# Editing a helical minibinder against an actinomycete polyketide cyclase

A loop tryptophan, with arginines and aspartates nearby, marked the site on the target, a polyketide cyclase from Actinomycetes. The binder was a 67-residue minibinder that met it with two helices. All structures and binding outcomes here were predicted by computation, and none came from an assay.

Target sequence: MVIRCERHPAASVRFAERHATSGTSPQLLFIVRASAPGLDARLEDVTNFVTGRELARFLDGLDFRGWEGTRHWVNSDRDLRIGAVYEPGGHLRLTWTLRPWRHSVQGDWTATVSTWMEAGAAKDKLAARLHQFLTADGFPVDYHETYDAFS

Starting binder: SEELLLKEALENVEFKREHMEGVVEEDPGKKAWAEQQIKDYYKLSMSKYKKWAKALRKLEAERRRRQ

In silico complex, binder last:
Amino acid sequence: MVIRCERHPAASVRFAERHATSGTSPQLLFIVRASAPGLDARLEDVTNFVTGRELARFLDGLDFRGWEGTRHWVNSDRDLRIGAVYEPGGHLRLTWTLRPWRHSVQGDWTATVSTWMEAGAAKDKLAARLHQFLTADGFPVDYHETYDAFS
Amino acid sequence: SEELLLKEALENVEFKREHMEGVVEEDPGKKAWAEQQIKDYYKLSMSKYKKWAKALRKLEAERRRRQ
Repeated sequence: MVIRCERHPAASVRFAERHATSGTSPQLLFIVRASAPGLDARLEDVTNFVTGRELARFLDGLDFRGWEGTRHWVNSDRDLRIGAVYEPGGHLRLTWTLRPWRHSVQGDWTATVSTWMEAGAAKDKLAARLHQFLTADGFPVDYHETYDAFS
Repeated sequence: SEELLLKEALENVEFKREHMEGVVEEDPGKKAWAEQQIKDYYKLSMSKYKKWAKALRKLEAERRRRQ
């Protein structure tokens, strides 16, 4: 699935290449690809395995009427992070940060791409699309998380 | 190095454990579920560590052949 910035359509984030681990509690793995003019970053073996927080639930919790400051989400591997800022005019800005594990063969880098969208129906549709992508048989539905590295 | 990669994997397991402690504090009835989540994540984290460690050893072997 592809998330295109409404303000700058050449900026996008792609979720793809999902597969599940084997075993009694299979976990979803996928790739995330951040693209913009001059930027093409691909992060492998990303997981939504964040106990206490589901990415789709994080997005669902973003109030279309706005909020103060930045709302944060991070996965268990801490290699994918999202910051959400409410902007005047009923829009939000998602800032996607990709950072592979230190000393992985993917390299030691950080890539950041921002995507704008309307805070109401467009955000709700994104949350639903992500939920569909992230749902797999045997996937645990996470509970709320009590930590946030950036709040 | 492989040592630093292992440190990353173990730090992520501890990050997961700390989160699950908060979940259990809010709902003690979830203790068994939370322990299983930590165990499953540990297996995933170690599997990813082993994959990347193998890839690093392959790159090191390739570099030595070119010297």

Each design was made from, and compared with, the best one so far, called the incumbent. Edited positions belong to the binder, and the residues they contact belong to the target.

## His19Lys/Glu26Lys

The His19Lys/Glu26Lys binder was predicted to be a comparable hit to the starting design, which remained the incumbent. In helix 1, Lys19 still packed on the target's Thr51 but lacked the histidine's hydrogen bond to its backbone, suggesting that this bond mattered little. Position 26 had no lasting contact either way.

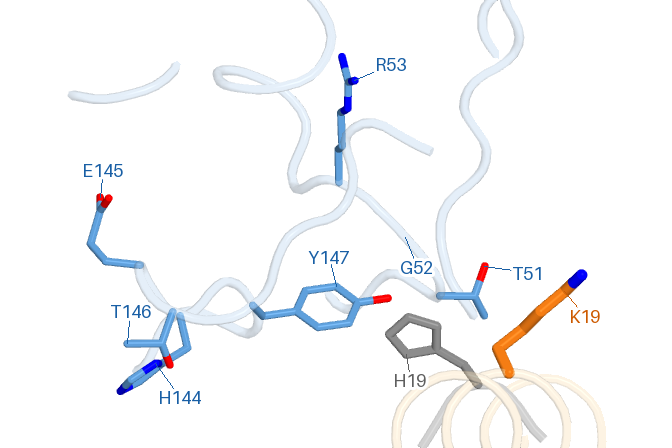
His19Lys near the target's Thr51 and Tyr147, with the old side chain gray, the new one orange and target residues blue. Each close-up shows one of several predicted models, with close polar atoms joined by dashes; the discussion ignores those that don't recur across predictions.

## Trp33Val/Lys48Phe

The Trp33Val/Lys48Phe variant's affinity was estimated to be far lower than the incumbent's, and it could not be placed reliably on the target. In helix 2, Trp33 had only grazed the target, whereas Lys48 had formed salt bridges with Asp77 and Asp79 and a hydrogen bond to the Asp45 backbone. Phenylalanine can supply neither, a plausible but unisolated cause.

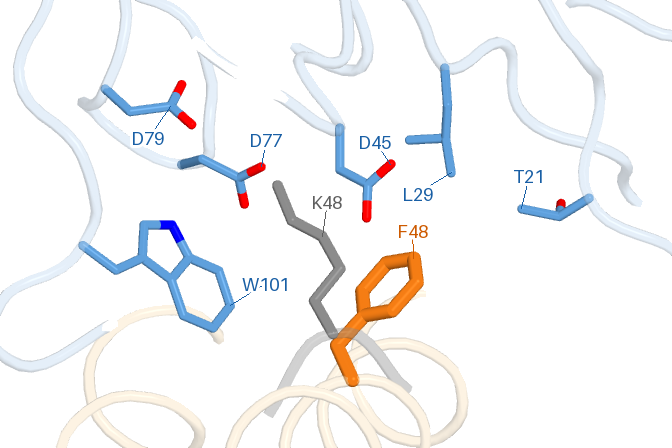
Lys48Phe, laid onto the earlier design's pose, near the target's Asp45, Asp77, Asp79 and Trp101.

## Trp33Tyr/Tyr41Phe/Lys51Glu

With Trp33Tyr/Tyr41Phe/Lys51Glu in place, modelled engagement of the target was far worse than the incumbent's. Tyr33 gained packing on Tyr143, His144 and Tyr147. However, Phe41 lacked the hydroxyl that had bonded to Asp77, and Glu51 gave up the salt bridge to the target's Asp45. These polar losses may have outweighed the new packing.

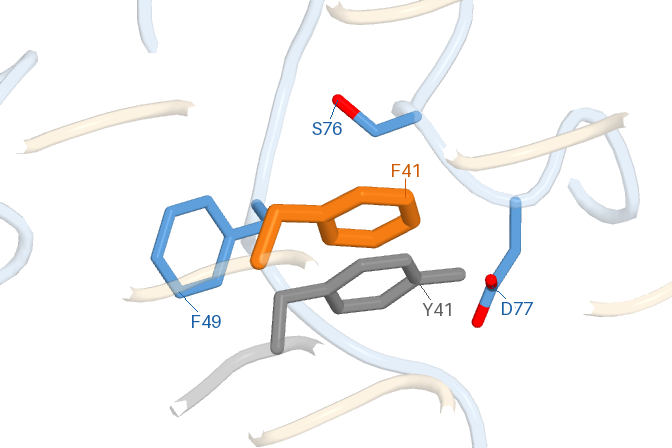
Tyr41Phe beside the target's Phe49, Ser76 and Asp77.

## Glu25Lys/Trp52Lys

Per the model, binding moved upward after Glu25Lys/Trp52Lys, and this design became the incumbent. Trp52 had lain against the target's Glu44, Ser104, Val105 and Gln106, while Lys52 packed only on Trp101. Position 25 made no persistent contact. The reduced packing did not explain the gain, though added positive charge may have suited the site's acidic residues.

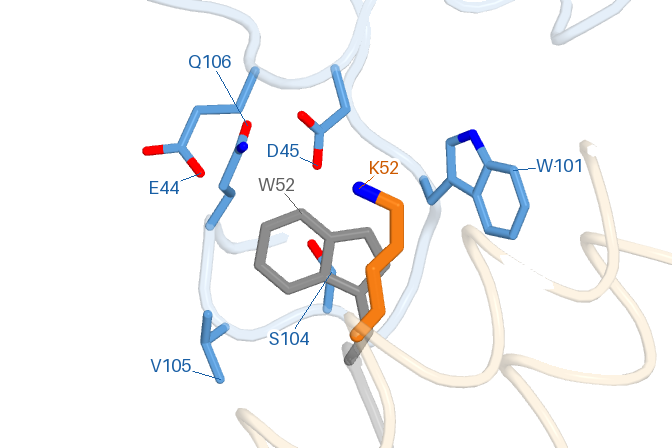
Trp52Lys near the target's Glu44, Asp45, Trp101 and Val105.

## Ala55Leu/Leu59His

Ala55Leu/Leu59His gave a binder predicted to bind about as strongly as the incumbent, which was retained. Late in helix 2, His59 packed on Val105 as leucine had, while Leu55 only brushed the valine that alanine had contacted. This edge of the interface appeared tolerant.

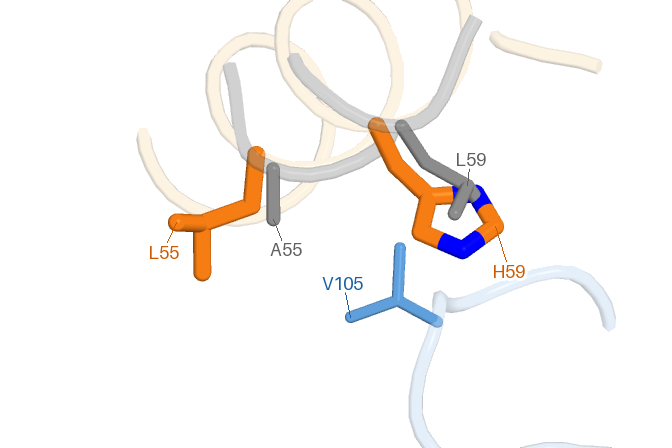
Leu59His and Ala55Leu beside the target's Val105.

## Glu8Trp/Tyr41Ile

Given Glu8Trp/Tyr41Ile, the model expected greatly diminished binding. Trp8 packed on Arg78, Trp101 and Arg102 but forfeited the glutamate's salt bridges to Arg99 and Arg102. Ile41 lost the tyrosine's packing and its hydrogen bonds to Ser76 and Asp77. Nonpolar bulk apparently could not replace these polar pairings, although either edit could have been responsible.

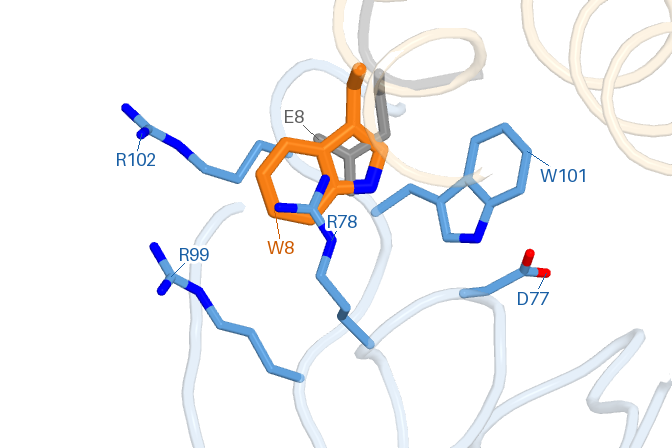
Glu8Trp among the target's Arg78, Arg99, Trp101 and Arg102.

## His19Val/Lys52Phe

The His19Val/Lys52Phe binder was a weaker predicted hit than the incumbent. Val19 kept Thr51 and added Phe150, and Phe52 kept Trp101 and added Ser104. The extra packing did not account for the decline. Removing the charge at position 52 may have contributed, as may the lost salt bridge between the binder's Glu11 and the target's Arg78.

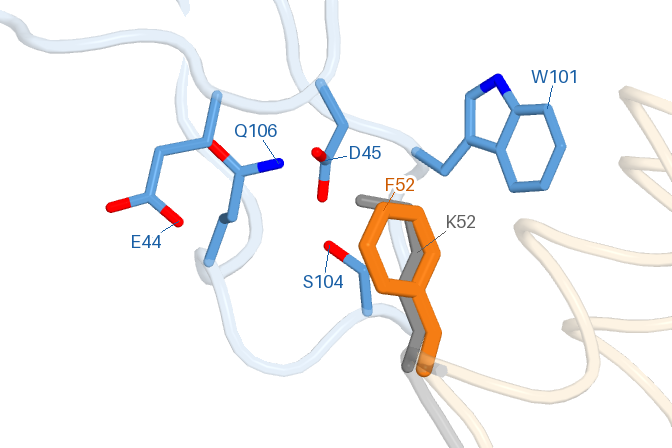
Lys52Phe near the target's Asp45, Trp101 and Ser104.

## His19Phe/Leu44Met/Ala55Gly

Affinity with His19Phe/Leu44Met/Ala55Gly was estimated to be lower than the incumbent's. Phe19 lost contact with Thr51, Met44 kept Gln27 and Thr47 but not Phe49, and Gly55 scarcely reached Val105. Each edit thinned the interface, and glycine may also have destabilized helix 2.

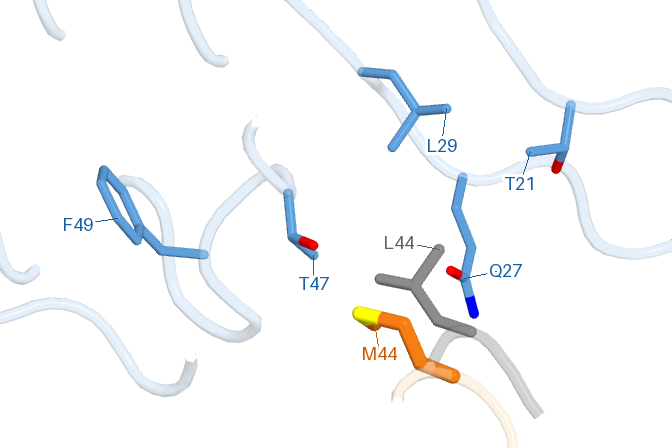
Leu44Met near the target's Gln27, Thr47 and Phe49.

## Leu4Thr/Ser45Leu/Leu59Met

With Leu4Thr/Ser45Leu/Leu59Met in place, the target was predicted to be engaged less well than by the incumbent. Thr4 and Met59 retained their partners, His103 and Val105, and Leu45 packed on Trp101, which serine had hardly reached. These contacts left the decline unexplained, though threonine offers less nonpolar surface than leucine and suits helices less.

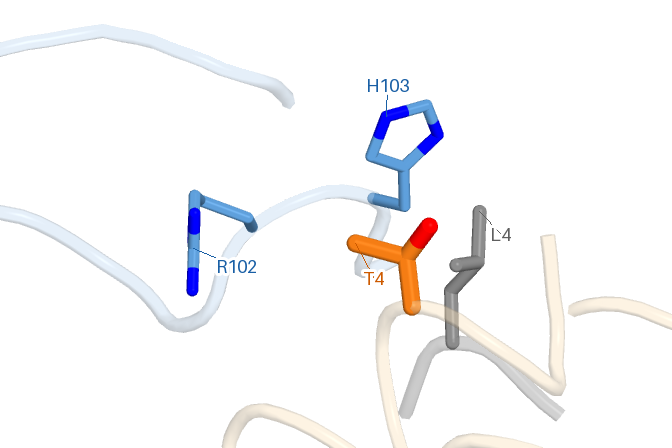
Leu4Thr beside the target's Arg102 and His103.

## Lys16Phe/Lys30Leu/Leu56Met

Modelled binding moved upward after Lys16Phe/Lys30Leu/Leu56Met, making this design the incumbent. Phe16 traded a hydrogen bond to the Val50 backbone for packing on Val50 and Ser76. Leu30, early in helix 2, gave up a salt bridge to Asp148 but extended its packing from Tyr147 to His144 and Phe150. Met56 stayed on Val105, and the binder's His19 gained a hydrogen bond to Tyr147. Better nonpolar coverage of the target's valine and aromatic rings was a likely reason.

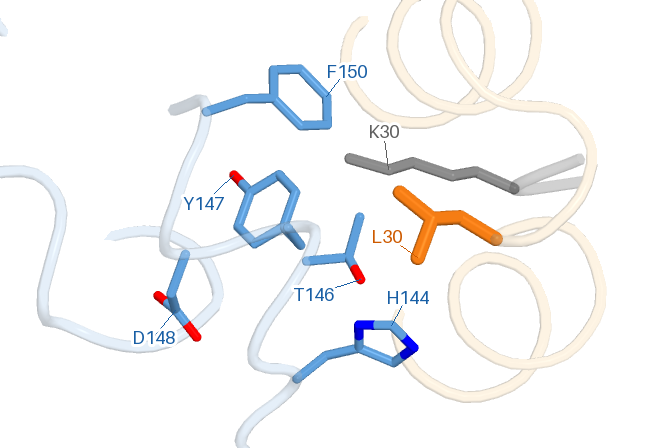
Lys30Leu near the target's His144, Tyr147, Asp148 and Phe150.

## Leu44Ile/Ser45Gln/Met56Arg

The Leu44Ile/Ser45Gln/Met56Arg binder was computed to bind about as strongly as the incumbent and did not replace it. Ile44 exchanged Thr47 for Thr21, and Gln45 newly bonded to Asp77 and packed on Trp101. Arg56 left Val105 for a hydrogen bond to the His103 backbone. The added polar contacts brought no net advantage, perhaps because lost packing offset them.

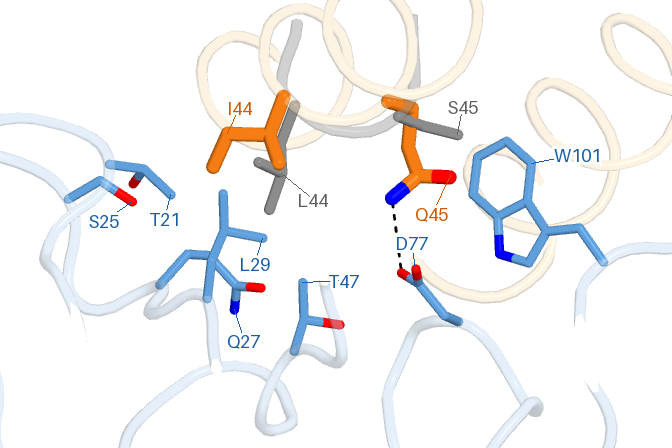
Leu44Ile and Ser45Gln near the target's Thr21, Gln27, Asp77 and Trp101.

## Leu30Ile/Tyr41Phe/Lys51Phe

Given Leu30Ile/Tyr41Phe/Lys51Phe, the model expected much poorer binding than the incumbent's. Ile30 kept Tyr147 but lost His144 and Phe150. Phe41 lost the hydrogen bonds to Ser76 and Asp77, and Phe51 lost the salt bridge to the target's Asp45. The Tyr41 hydroxyl and Lys51 charge had again been removed together, so their contributions could not be separated.

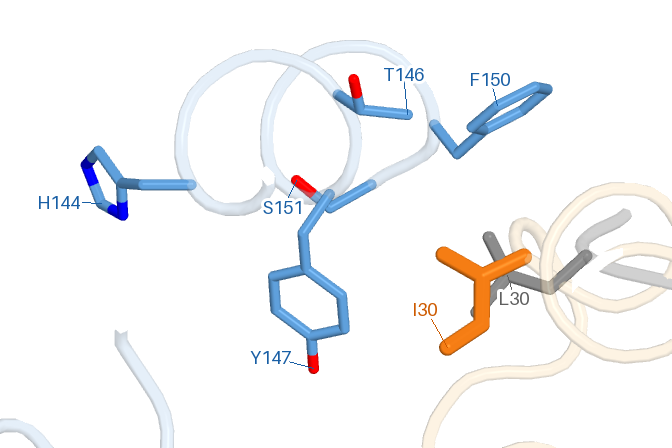
Leu30Ile near the target's His144, Tyr147 and Phe150.

## Leu30Lys/Met56Leu

Leu30Lys/Met56Leu yielded a weaker predicted hit than the incumbent. Both edits restored starting residues while leaving Phe16 in place. Lys30 packed only on Tyr147, and the binder's His19 lost its bond to that tyrosine. Since Leu56 contacted Val105 just as methionine had, reduced coverage of the aromatic patch was the likelier cause.

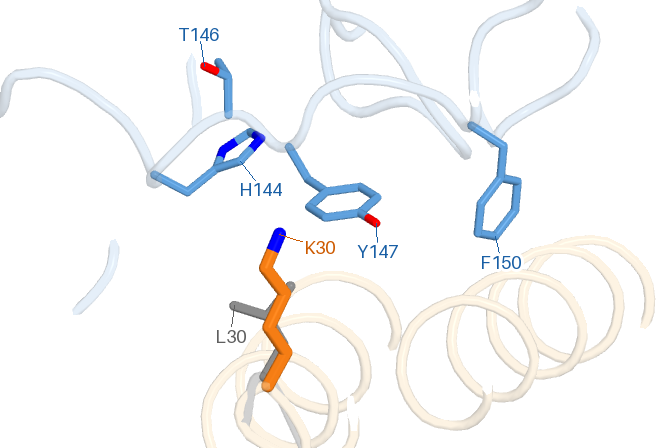
Leu30Lys near the target's His144, Tyr147 and Phe150.

## Leu4Phe/Leu44Asn

The Leu4Phe/Leu44Asn variant's estimated affinity was higher than the incumbent's, and it was carried forward. Phe4 kept the packing on His103, while Asn44 kept Gln27 and released Thr47. The binder's Glu8 also gained a salt bridge to Arg78. An aromatic ring may suit the histidine, and an amide the polar surroundings of Gln27, but neither edit was tested alone.

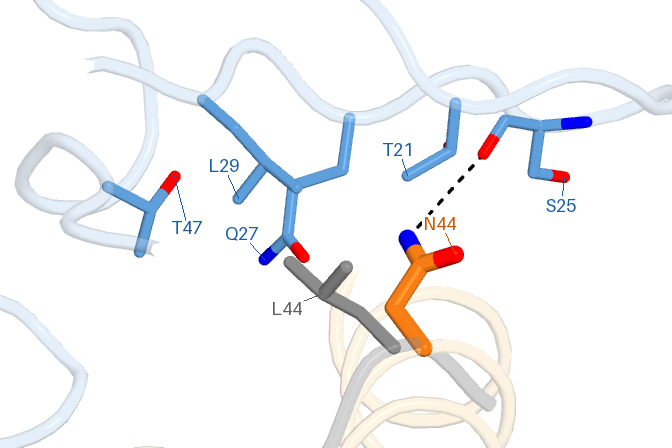
Leu44Asn near the target's Ser25, Gln27 and Thr47.

## Glu8Leu/Phe15Arg

With Glu8Leu/Phe15Arg in place, predicted engagement was far worse than the incumbent's, and the binder shifted on the target. Leu8 packed on Asp77 and Arg78 but lost the salt bridges to Arg78, Arg99 and Arg102. Arg15 kept Phe49 but lost Val74 and Arg78, and the start of helix 1 left His103. Removing an acid and adding a base probably both worked against this arginine-rich surface.

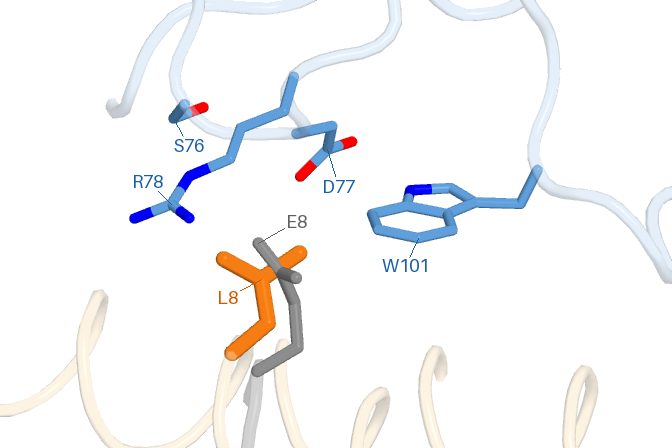
Glu8Leu near the target's Asp77, Arg78 and Trp101, with the old binder laid onto the new pose.

## Asn12Phe/Asn44Leu

Per the model, binding moved sharply downward after Asn12Phe/Asn44Leu. Phe12 packed on Asp77, Arg78 and Trp101 but lost the asparagine's hydrogen bonds to Arg78 and the Asp77 backbone. The binder's Glu8 and Glu11 also lost their salt bridges to Arg78. Leu44 packed more widely than asparagine and had been present in earlier incumbents, so disruption of the polar network by Phe12 seemed the larger factor.

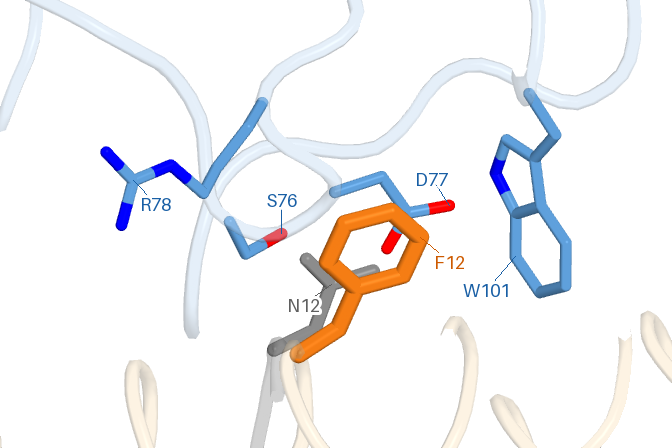
Asn12Phe beside the target's Ser76, Asp77, Arg78 and Trp101.

## Trp33Ile/Lys52Leu

The Trp33Ile/Lys52Leu binder was predicted to bind far more weakly than the incumbent. Trp33 had by then packed on Thr51, His144 and Tyr147 and bonded to the Asp142 backbone. Isoleucine, smaller and lacking the indole NH, reached only Tyr147. Leu52 added Ser104 to its Trp101 contact but removed a charge, so either edit may have been costly.

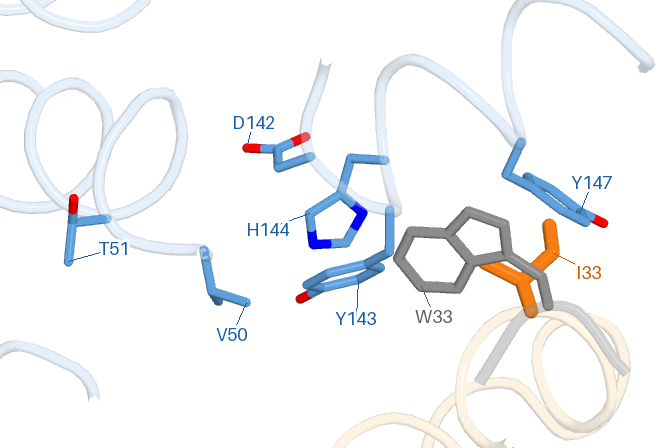
Trp33Ile near the target's Thr51, Asp142, His144 and Tyr147.

## Phe16Leu/Lys52Leu

Given Phe16Leu/Lys52Leu, the model expected greatly reduced binding. Leu16 only skimmed Val50, where phenylalanine had packed, and Leu52 again contacted Trp101 and Ser104. Every design that made Lys52 nonpolar had fared worse, consistent with a role for its charge, although each carried another edit.

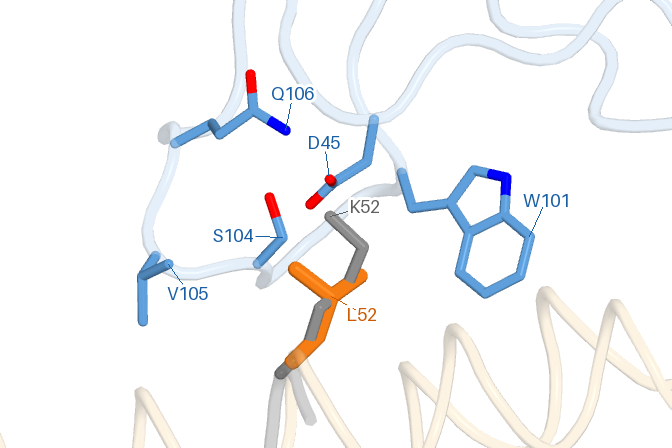
Lys52Leu near the target's Asp45, Trp101 and Ser104.

## Phe4Tyr/Glu8Phe/Lys48Leu

The Phe4Tyr/Glu8Phe/Lys48Leu binder was a far weaker predicted hit than the incumbent, and its placement was too uncertain to assign contacts. Tyr4 added a hydroxyl to the ring that had met His103. The other edits removed the charges that had paired Glu8 with the target's arginines and Lys48 with Asp77, probably the more damaging changes.

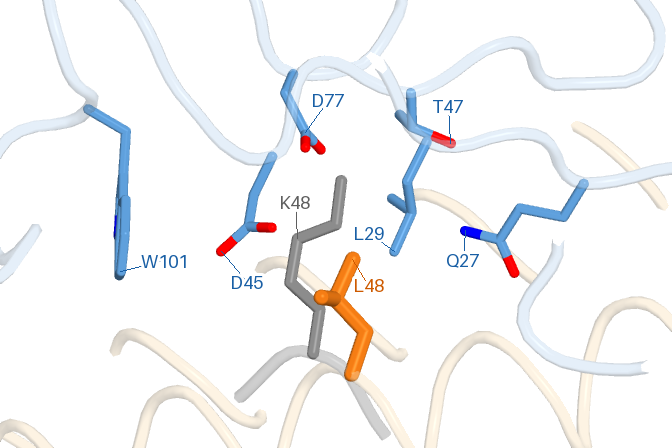
Lys48Leu near the target's Asp45, Asp77 and Trp101.

## Final design and preferences of the site

The best design was the one produced by Leu4Phe/Leu44Asn, which also carried Glu25Lys/Trp52Lys and Lys16Phe/Lys30Leu/Leu56Met. It was predicted to bind far better than the starting binder, and its interface was modelled with confidence.

Final binder: SEEFLLKEALENVEFFREHMEGVVKEDPGLKAWAEQQIKDYYKNSMSKYKKKAKAMRKLEAERRRRQ

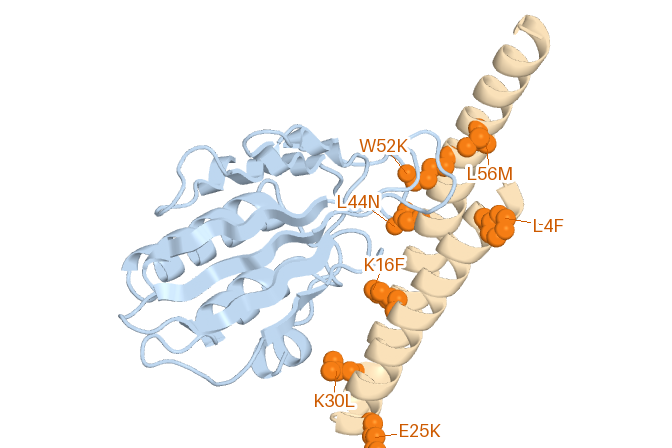
The final complex, with the target pale blue, the binder pale orange and side chains that differ from the start as orange spheres.

Because edits came in groups, the preferences at single positions remained inferences. At the polar center, the predictions favored an acid at binder position 8 facing the target's Arg78, Arg99 and Arg102, and hydrogen-bonding side chains, Asn12 and Tyr41, against its Ser76 to Arg78 loop. They also favored lysines at 48, 51 and 52, near the target's Asp45, Asp77 and Trp101.

Around that center, the predictions favored aromatic side chains at binder positions 4, 15 and 16, against His103, Phe49 and Val50 respectively, with Leu30 and Trp33 covering the target's His144 and Tyr147. Positions 44, 55, 56 and 59 tolerated some variation. The changes to avoid were shrinking the side chains at 16 and 33 and, above all, replacing the central charges and hydrogen bonds with nonpolar groups, even where these added packing.